# Shaping a nanobody to an acidic face of PSF2

The surface this nanobody covers on PSF2, from Hepatospora eriocheir, is a short helical stretch and the loop that follows it. Glutamates are scattered across it, with oily and aromatic side chains between them.

Target sequence: MSKELLNIALEILIEVEGKSNIKSSNKFNTKYFNGIQIDKLTKMPLYMAIHLQNLDKLTIILPAYYEDSLLDEIIENENEVIEFTTLPCEYFFEVAKLLKVDNPKIERIATIRKNKLFFGISKLEGKSVQINNLTRWEFCEVKEFILEIMKIGSNIKVTSND

Starting nanobody (VHH): EVQLVESGGGLVQPGGSLRLSCAASGRPLLFHAYGWFRQAPGKGRELVASINVFHGTTYYPDSVEGRFTISRDNAKRMVYLQMNSLRAEDTAVYYCAADYKLEGPPPEVYWGQGTQVTVSS

A model of the two together, with the target as the first chain:
Amino acid sequence: MSKELLNIALEILIEVEGKSNIKSSNKFNTKYFNGIQIDKLTKMPLYMAIHLQNLDKLTIILPAYYEDSLLDEIIENENEVIEFTTLPCEYFFEVAKLLKVDNPKIERIATIRKNKLFFGISKLEGKSVQINNLTRWEFCEVKEFILEIMKIGSNIKVTSND
Amino acid sequence: EVQLVESGGGLVQPGGSLRLSCAASGRPLLFHAYGWFRQAPGKGRELVASINVFHGTTYYPDSVEGRFTISRDNAKRMVYLQMNSLRAEDTAVYYCAADYKLEGPPPEVYWGQGTQVTVSS
Repeated sequence: MSKELLNIALEILIEVEGKSNIKSSNKFNTKYFNGIQIDKLTKMPLYMAIHLQNLDKLTIILPAYYEDSLLDEIIENENEVIEFTTLPCEYFFEVAKLLKVDNPKIERIATIRKNKLFFGISKLEGKSVQINNLTRWEFCEVKEFILEIMKIGSNIKVTSND
Repeated sequence: EVQLVESGGGLVQPGGSLRLSCAASGRPLLFHAYGWFRQAPGKGRELVASINVFHGTTYYPDSVEGRFTISRDNAKRMVYLQMNSLRAEDTAVYYCAADYKLEGPPPEVYWGQGTQVTVSS
């Protein structure tokens, strides 16, 4: 997983619960920082949330889509359809890595989707293929492989759901 | 085929409470959002609550805010509408709706058949 993808994922907004009172100030009045209050929920970029959590100023609220039961639903849904399903966010795998989500079901989701992709590519036979709902990491991971196959004359149209 | 099935409707006195349930049957599609709509006789459908499954965010119009609560039990794959402090104007057929796609106009919105809620003294 590239450093560039992780850097982009650090810009996503994440929910946090405050452990202290910190006011928004003119020096630090960014678009996404409105201060934090004890026991209040707010949203901020992931890079800021990680930094402030390390200073013990807030707790990051794990996104609901990493709950075990919802991961089971994602797996079941992905197994039920031939197409790629829409994952909860474009940076699903990057955010899981940055938040250190310790659930093997995340890797299982990636494997199911990778197998779908390689199976679909093996059946191109000169056909054009539109691939929807890839996450950014998945698209970057397979882009060079797809382009290498395309050198033999196949056409592929790949669309990201952002 | 996917079908949404509502339950829990009925007759209740003003000030009372009801809890509506919505279950999906058939293919195990994972909807990104659910909504409860209502339709009184001679009126159009009105959204009264929605929930995003992936992010947990909810929305309520002013007419029901503070009285209605939408929730989802992820393990049971059930969506609920808790209706408190019911009023005569809440009398309507209530519909569960689910949206399968996250972008643009939802081309795959699924609707239930509806359940009647009647608030009268």

Every structure and outcome here is a model's prediction, untested by experiment. Numbering runs sequentially along each chain, without an antibody scheme. Swaps are always in the binder, and each mutant is built on and compared with the parent, the best design so far.

At the start, the binder's CDR1 lies along the target's helix, and CDR2 sits by the target's Y65 and P88. The framework adds salt bridges from R72 and R77 to the target's E73.

## CDR1 and the target's helix

The L29→H, L30→N, Y100→S mutant is predicted to bind far less strongly than the parent. In the parent, L29 only grazes the target, L30 rests against the target's L70, E73, I74 and N77, and Y100 hydrogen-bonds to that same N77. The mutant has no reliable pose, but a polar asparagine and a short serine seem poor substitutes for those last two.

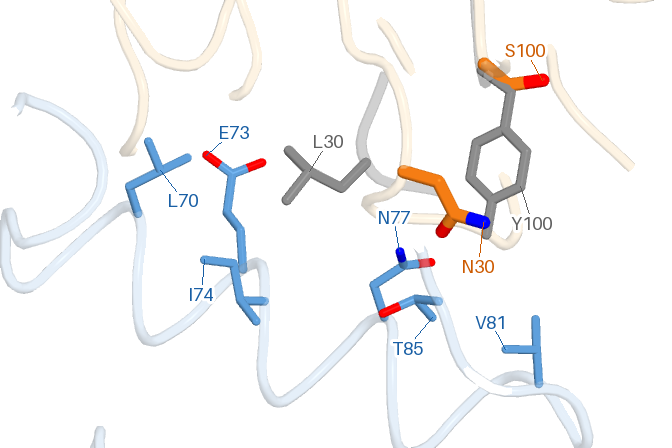
L30→N and Y100→S overlaid on the parent's pose near target L70, I74 and N77, with old side chains gray, new ones orange and target residues blue. Here and below, any dashes link polar atoms that lie close in one sampled model; a bond that most other predictions lack is treated as absent in the text.

Per the model, binding after L30→F, Y100→P and E103→H drops steeply. E103 has no steady contact to lose, and the mutant's placement is uncertain. Phenylalanine may be too bulky for the leucine's site, and proline cannot reproduce tyrosine's hydrogen bond.

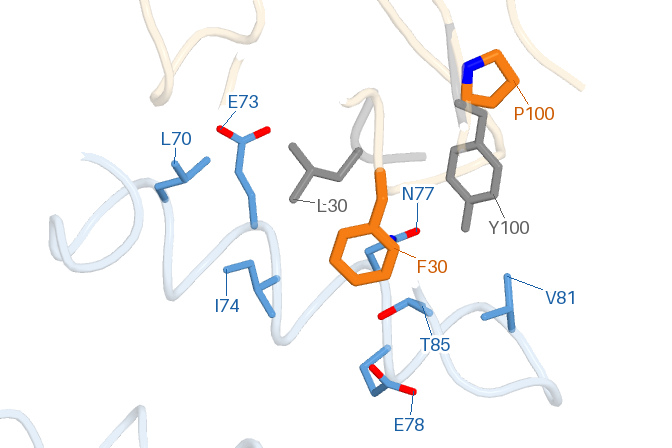
L30→F and Y100→P overlaid on the parent's pose near target L70, I74 and N77.

For L29→G, L30→S and F54→L, the prediction is much weaker binding. The parent's F54 leans on the target's Y65 and P88. All three swaps shrink hydrophobic side chains, which may be why no convincing complex emerges.

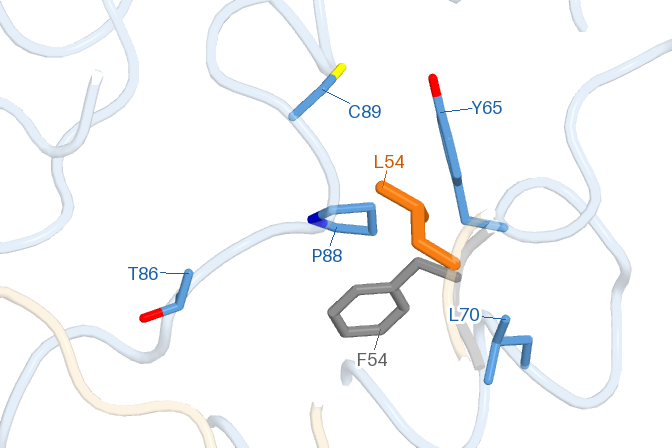
F54→L overlaid on the parent's pose near target Y65 and P88.

## CDR2 and the start of the helix

Compared with the parent, the binder carrying H32→N, A33→T and G56→R shows a gain in predicted affinity. Positions 32 and 33 make no steady target contact before or after. G56 makes none either, but R56 packs against the target's A64 and forms a salt bridge with E67. That charge pairing is the likeliest explanation, though the swaps are not tested separately. This mutant becomes the parent.

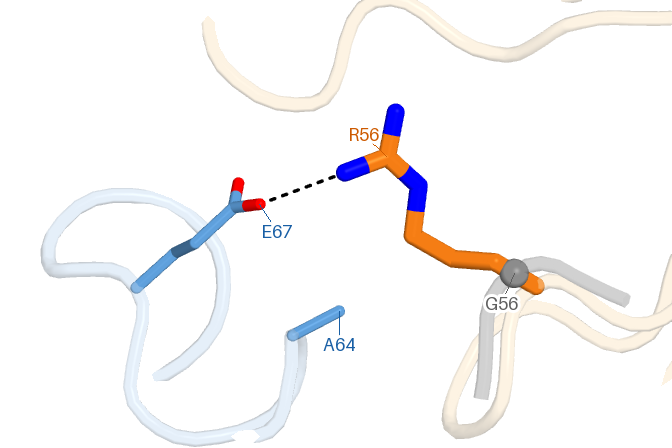
G56→R beside target A64 and E67.

## CDR1 along the helix to E80

R27→K, L29→W and L30→I make a far worse binder in the model. In the current parent, R27 forms a salt bridge with the target's E80, and L30 adds a backbone hydrogen bond to the target's N77. Lysine keeps the charge and isoleucine the oiliness, yet no dependable pose results. Their shapes, or the tryptophan's bulk, could be responsible.

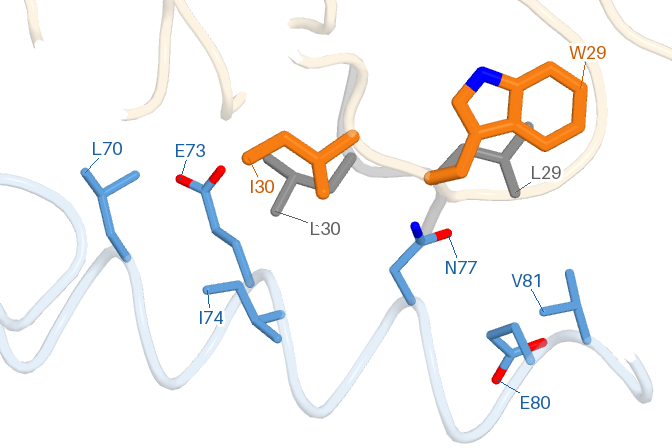
L30→I and L29→W near target I74, N77, E80 and V81.

Against the parent, R27→H, L29→F and L30→Y are expected to lose heavily on binding. The model cannot place this mutant with confidence. Histidine is mostly neutral, a weak partner for the target's E80, and neighboring aromatic rings may crowd the helix.

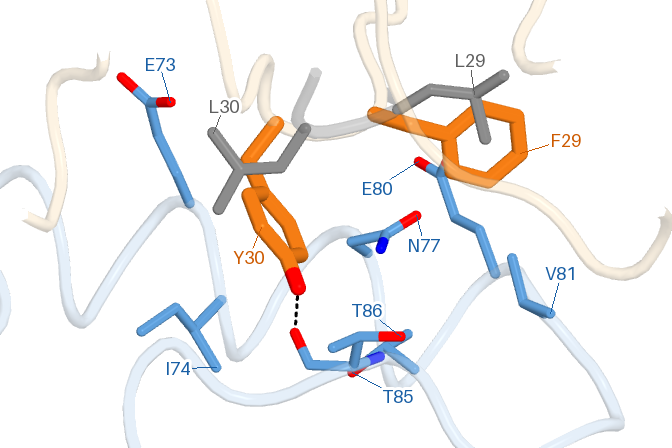
L30→Y and L29→F near target I74, N77 and E80.

The R27→S, L30→M, F54→Y mutant is predicted to bind much less strongly. Serine gives up the salt bridge, methionine replaces a branched side chain with a flexible one, and tyrosine adds a hydroxyl to a ring that now touches the target's Y65, I74 and P88. Without a trustworthy pose, their effects cannot be separated.

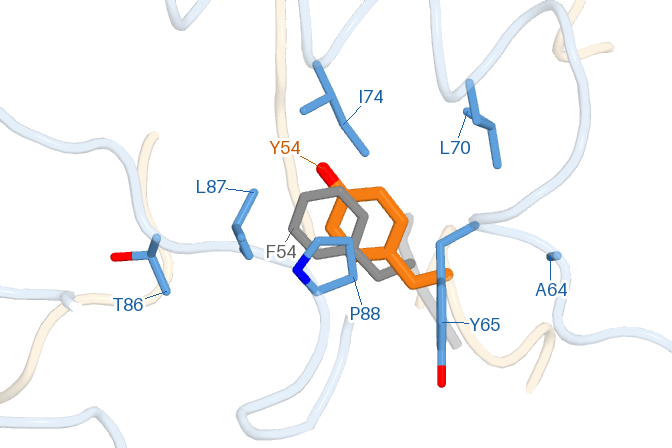
F54→Y among target Y65, I74, T86 and P88.

## CDR2, CDR3 and the target's loop

Modelled binding falls sharply after L29→I, F54→E and L102→I. The parent's L102 packs against the target's E83. The mutant finds no settled position, and the glutamate is the main suspect, since it brings a negative charge to a hydrophobic patch on an already acidic face.

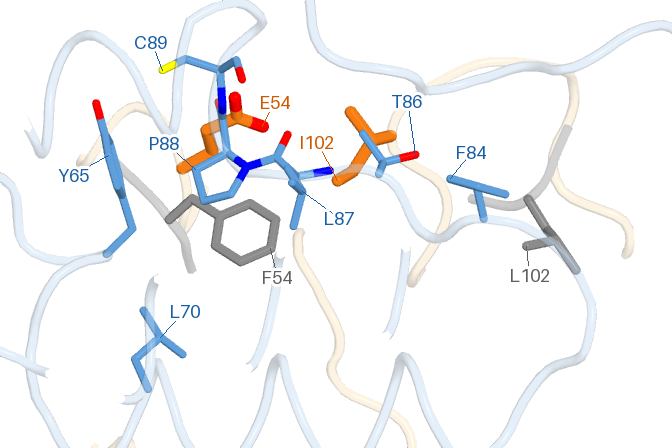
F54→E and L102→I overlaid on the parent's pose near target Y65, F84 and P88.

For F54→Y, L102→I and P105→R, the prediction is stronger binding. Y54 keeps the ring's packing and adds a hydrogen bond to the backbone of the target's T86. I102 touches the target's T85 as well as E83, and R105 forms a salt bridge with E83 where proline had no steady contact. Elsewhere, the binder's L29 settles against the target's E80, while its V53 leaves the target's L70.

Any of the three swaps may contribute. F54→Y and L102→I each appeared in a losing mutant, which shows how a swap's companions can decide the result. This mutant is the new parent.

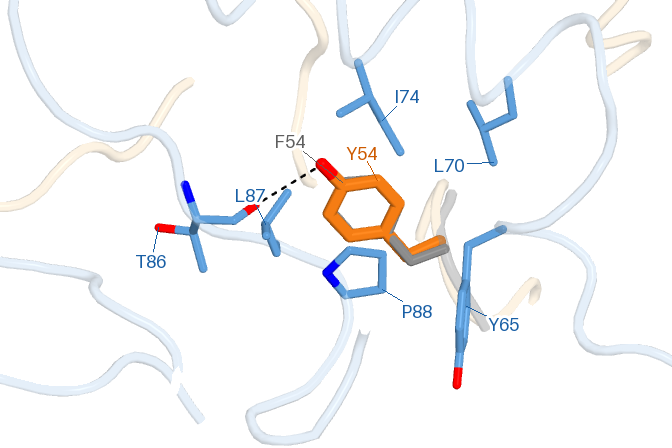
F54→Y beside target Y65, I74, T86 and P88.

Next to that parent, the binder carrying P28→A, Y54→N and I102→M shows a large loss of predicted affinity. The parent's P28 packs against the target's E76 and E80. With no clear pose to inspect, plausible causes include losing proline's rigidity and tyrosine's broad ring.

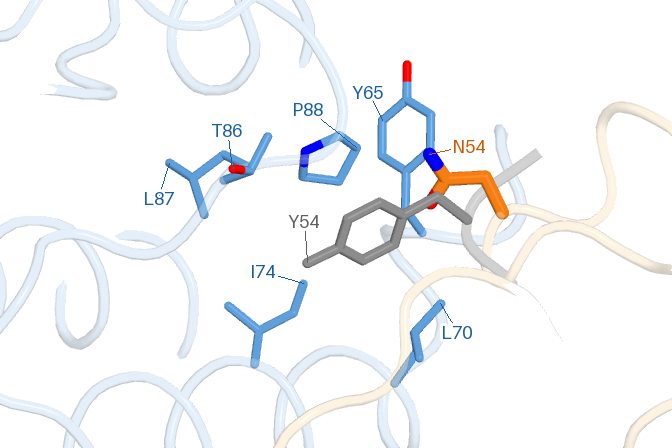
Y54→N overlaid on the parent's pose near target Y65, T86 and P88.

## The binder around the target's N77

L29→I, L30→I and I102→P give a much poorer binder by prediction, with no reliable docking. Isoleucine branches closer to the backbone than leucine, which may disturb CDR1's fit on the helix. Proline could also reshape CDR3 where it meets the target's E83 and T85.

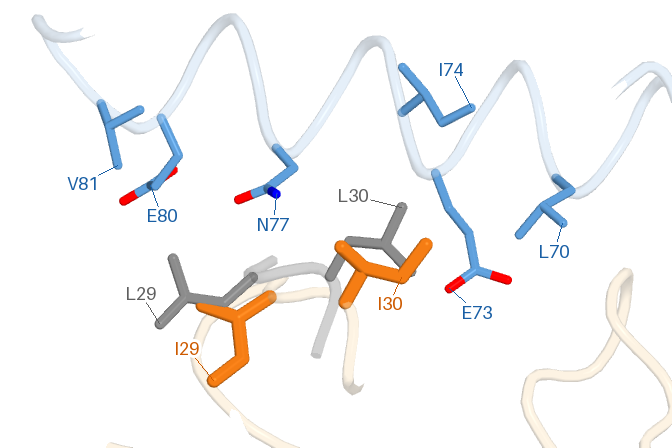
L30→I and L29→I near target I74, N77 and E80.

Against the parent, L30→E, Y100→H and E103→H lose on computed binding by a wide margin. In this parent, Y100 both packs on and hydrogen-bonds to the target's N77, and E103 touches the target's N132. The new pose is unresolved, but a glutamate at 30 would plausibly be repelled by the target's E73.

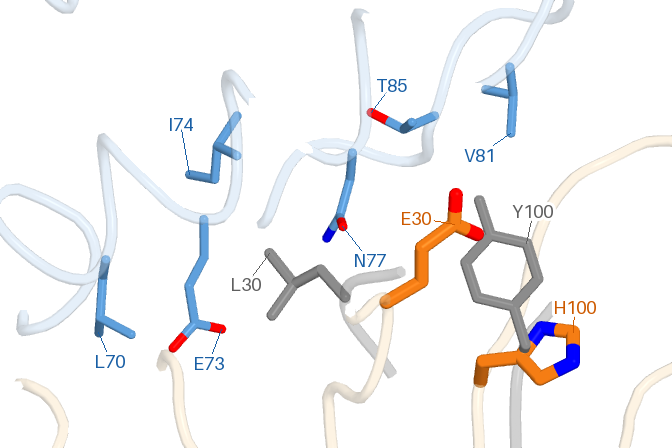
L30→E and Y100→H near target E73, I74 and N77.

## The loop from E83 to P88

The Y34→E, Y54→F, R105→E mutant is predicted to bind less strongly. Position 34 has no steady target contact either way. F54 packs against the target's I74, L87 and P88, but loses Y65 and the hydrogen bond to T86. E105 puts a negative charge beside the target's E83, replacing a salt bridge with likely repulsion. The binder's L29 and E103 also lose their contacts.

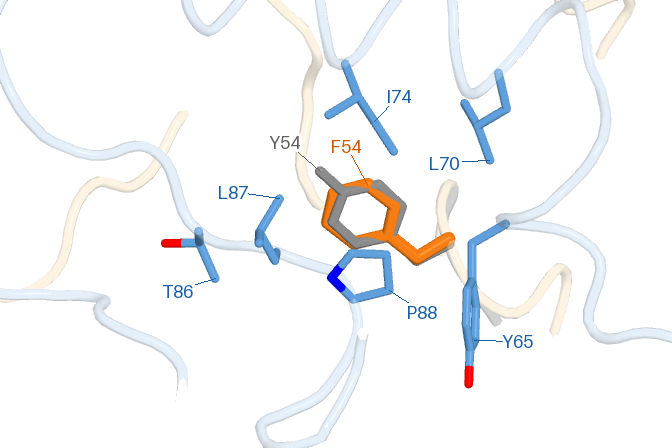
Y54→F among target Y65, I74, T86, L87 and P88.

Per the model, binding after R56→V, Y100→I and R105→N declines drastically. No firm pose is found. These side chains cannot make the parent's salt bridges to the target's E67 and E83 or its hydrogen bond from position 100, which probably accounts for the loss.

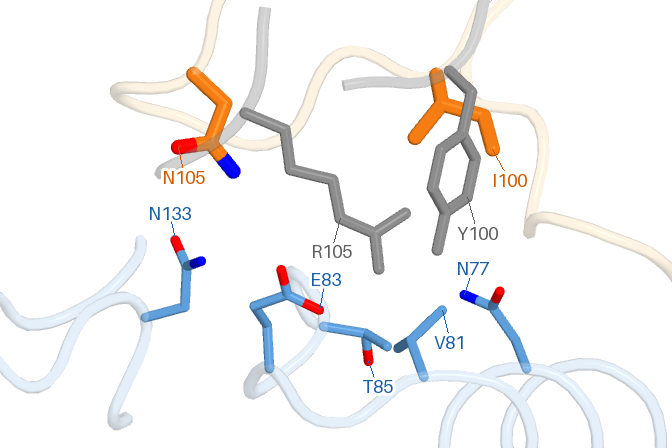
Y100→I and R105→N overlaid on the parent's pose near target N77 and E83.

For P28→G, Y54→L and I102→V, the prediction is greatly weakened binding. The mutant's position is in doubt, but each swap trims a side chain that packs on the target, and glycine may loosen CDR1.

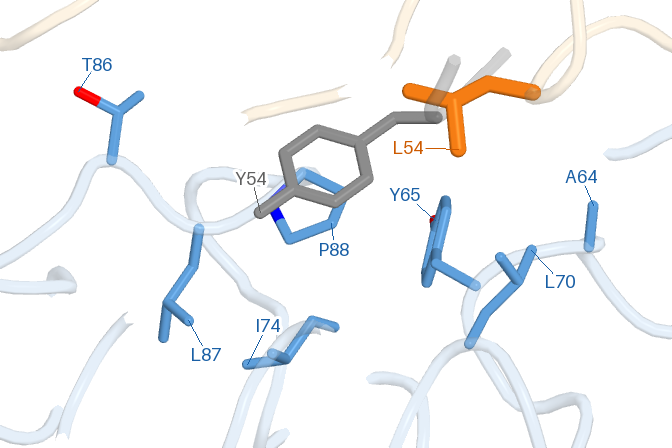
Y54→L near target Y65, I74, T86 and P88.

Relative to the parent, the binder carrying R56→Y, Y100→I and I102→E shows a major loss of computed affinity. The model offers no credible arrangement. The swaps remove the positive partner for the target's E67 and a hydrogen bond to its N77, while adding an acid where the parent touches its E83.

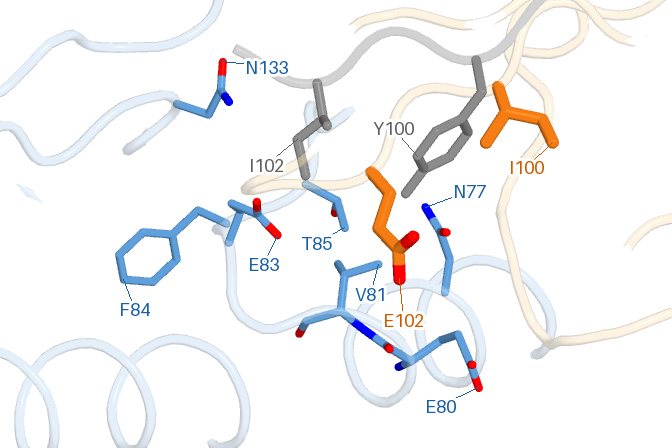
I102→E and Y100→I overlaid on the parent's pose near target N77, E83 and T85.

## The hydrophobic patch at L70 and I74

P28→H, L30→F and Y54→L yield a far worse predicted binder. H28 only brushes the target's E76 and E80. F30 keeps the target's E73 and N77 but loses L70, I74 and the backbone hydrogen bond. L54 keeps the target's Y65 and P88 but loses I74 and the bond to T86.

The binder's L29 and Y100 also lose packing, although its N74 gains the target's L70. Both 30 and 54 remain hydrophobic yet no longer reach the target's I74, suggesting that shape matters too.

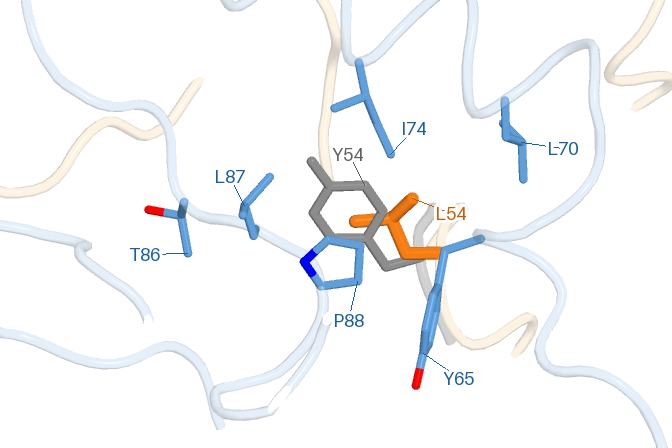
Y54→L beside target Y65, I74, T86 and P88.

Against the parent, L30→R, Y100→V and E103→N are expected to lose badly on binding. R30 gains a salt bridge with the target's E76 and retains E73 and N77, but gives up L70 and I74. V100 has no steady contact, and N103 touches the target's N133 instead of N132.

The binder's Y54 and N74 pick up the target's L70, while its R27 and P28 lose their packing. A new salt bridge apparently cannot repay these losses.

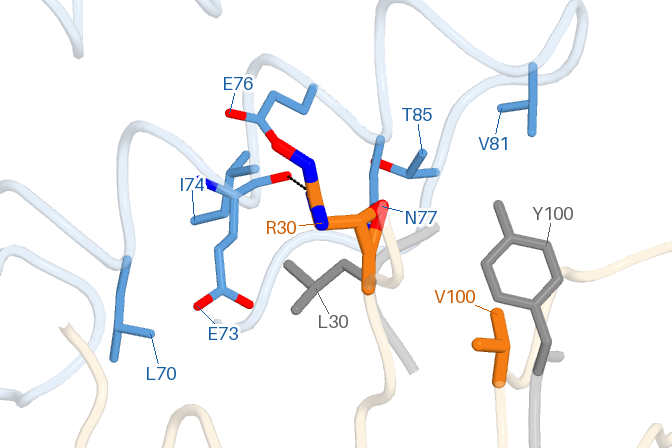
L30→R and Y100→V near target L70, I74, E76 and N77.

## The whole interface

The best design carries H32→N, A33→T, G56→R, F54→Y, L102→I and P105→R. It is predicted to bind far better than the start, with moderate confidence in the modelled interface.

Final nanobody: EVQLVESGGGLVQPGGSLRLSCAASGRPLLFNTYGWFRQAPGKGRELVASINVYHRTTYYPDSVEGRFTISRDNAKRMVYLQMNSLRAEDTAVYYCAADYKIEGRPPEVYWGQGTQVTVSS

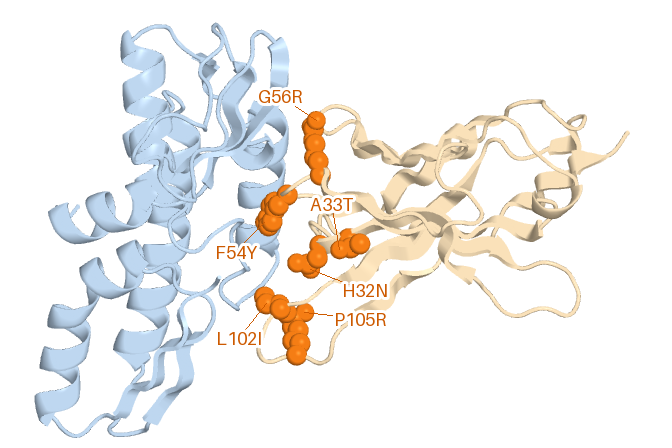
The final complex, with the target pale blue, the binder pale orange and side chains that differ from the start as orange spheres.

## What this target wants

The predictions favor a hydrophobic center ringed by positive charge. In the binder, that center is leucine at 30, against the target's L70 and I74, and tyrosine at 54, packing on the target's Y65, I74 and P88 and hydrogen-bonding to its T86 backbone. Tyrosine at 100 holds the target's N77. Every mutant that replaces L30 or Y100 fares far worse, though always with other swaps present.

Around the center, the predictions favor arginines facing the target's glutamates: 27 with E80, 56 with E67, 105 with E83, and framework 72 and 77 with E73, the latter also with E76. Proline at 28, leucine at 29 and isoleucine at 102 supply further packing.

They argue against acids beside those glutamates, against losing the aromatic ring at 54, and against trading the leucine's fit at 30 for extra bulk, a different branch or a salt bridge.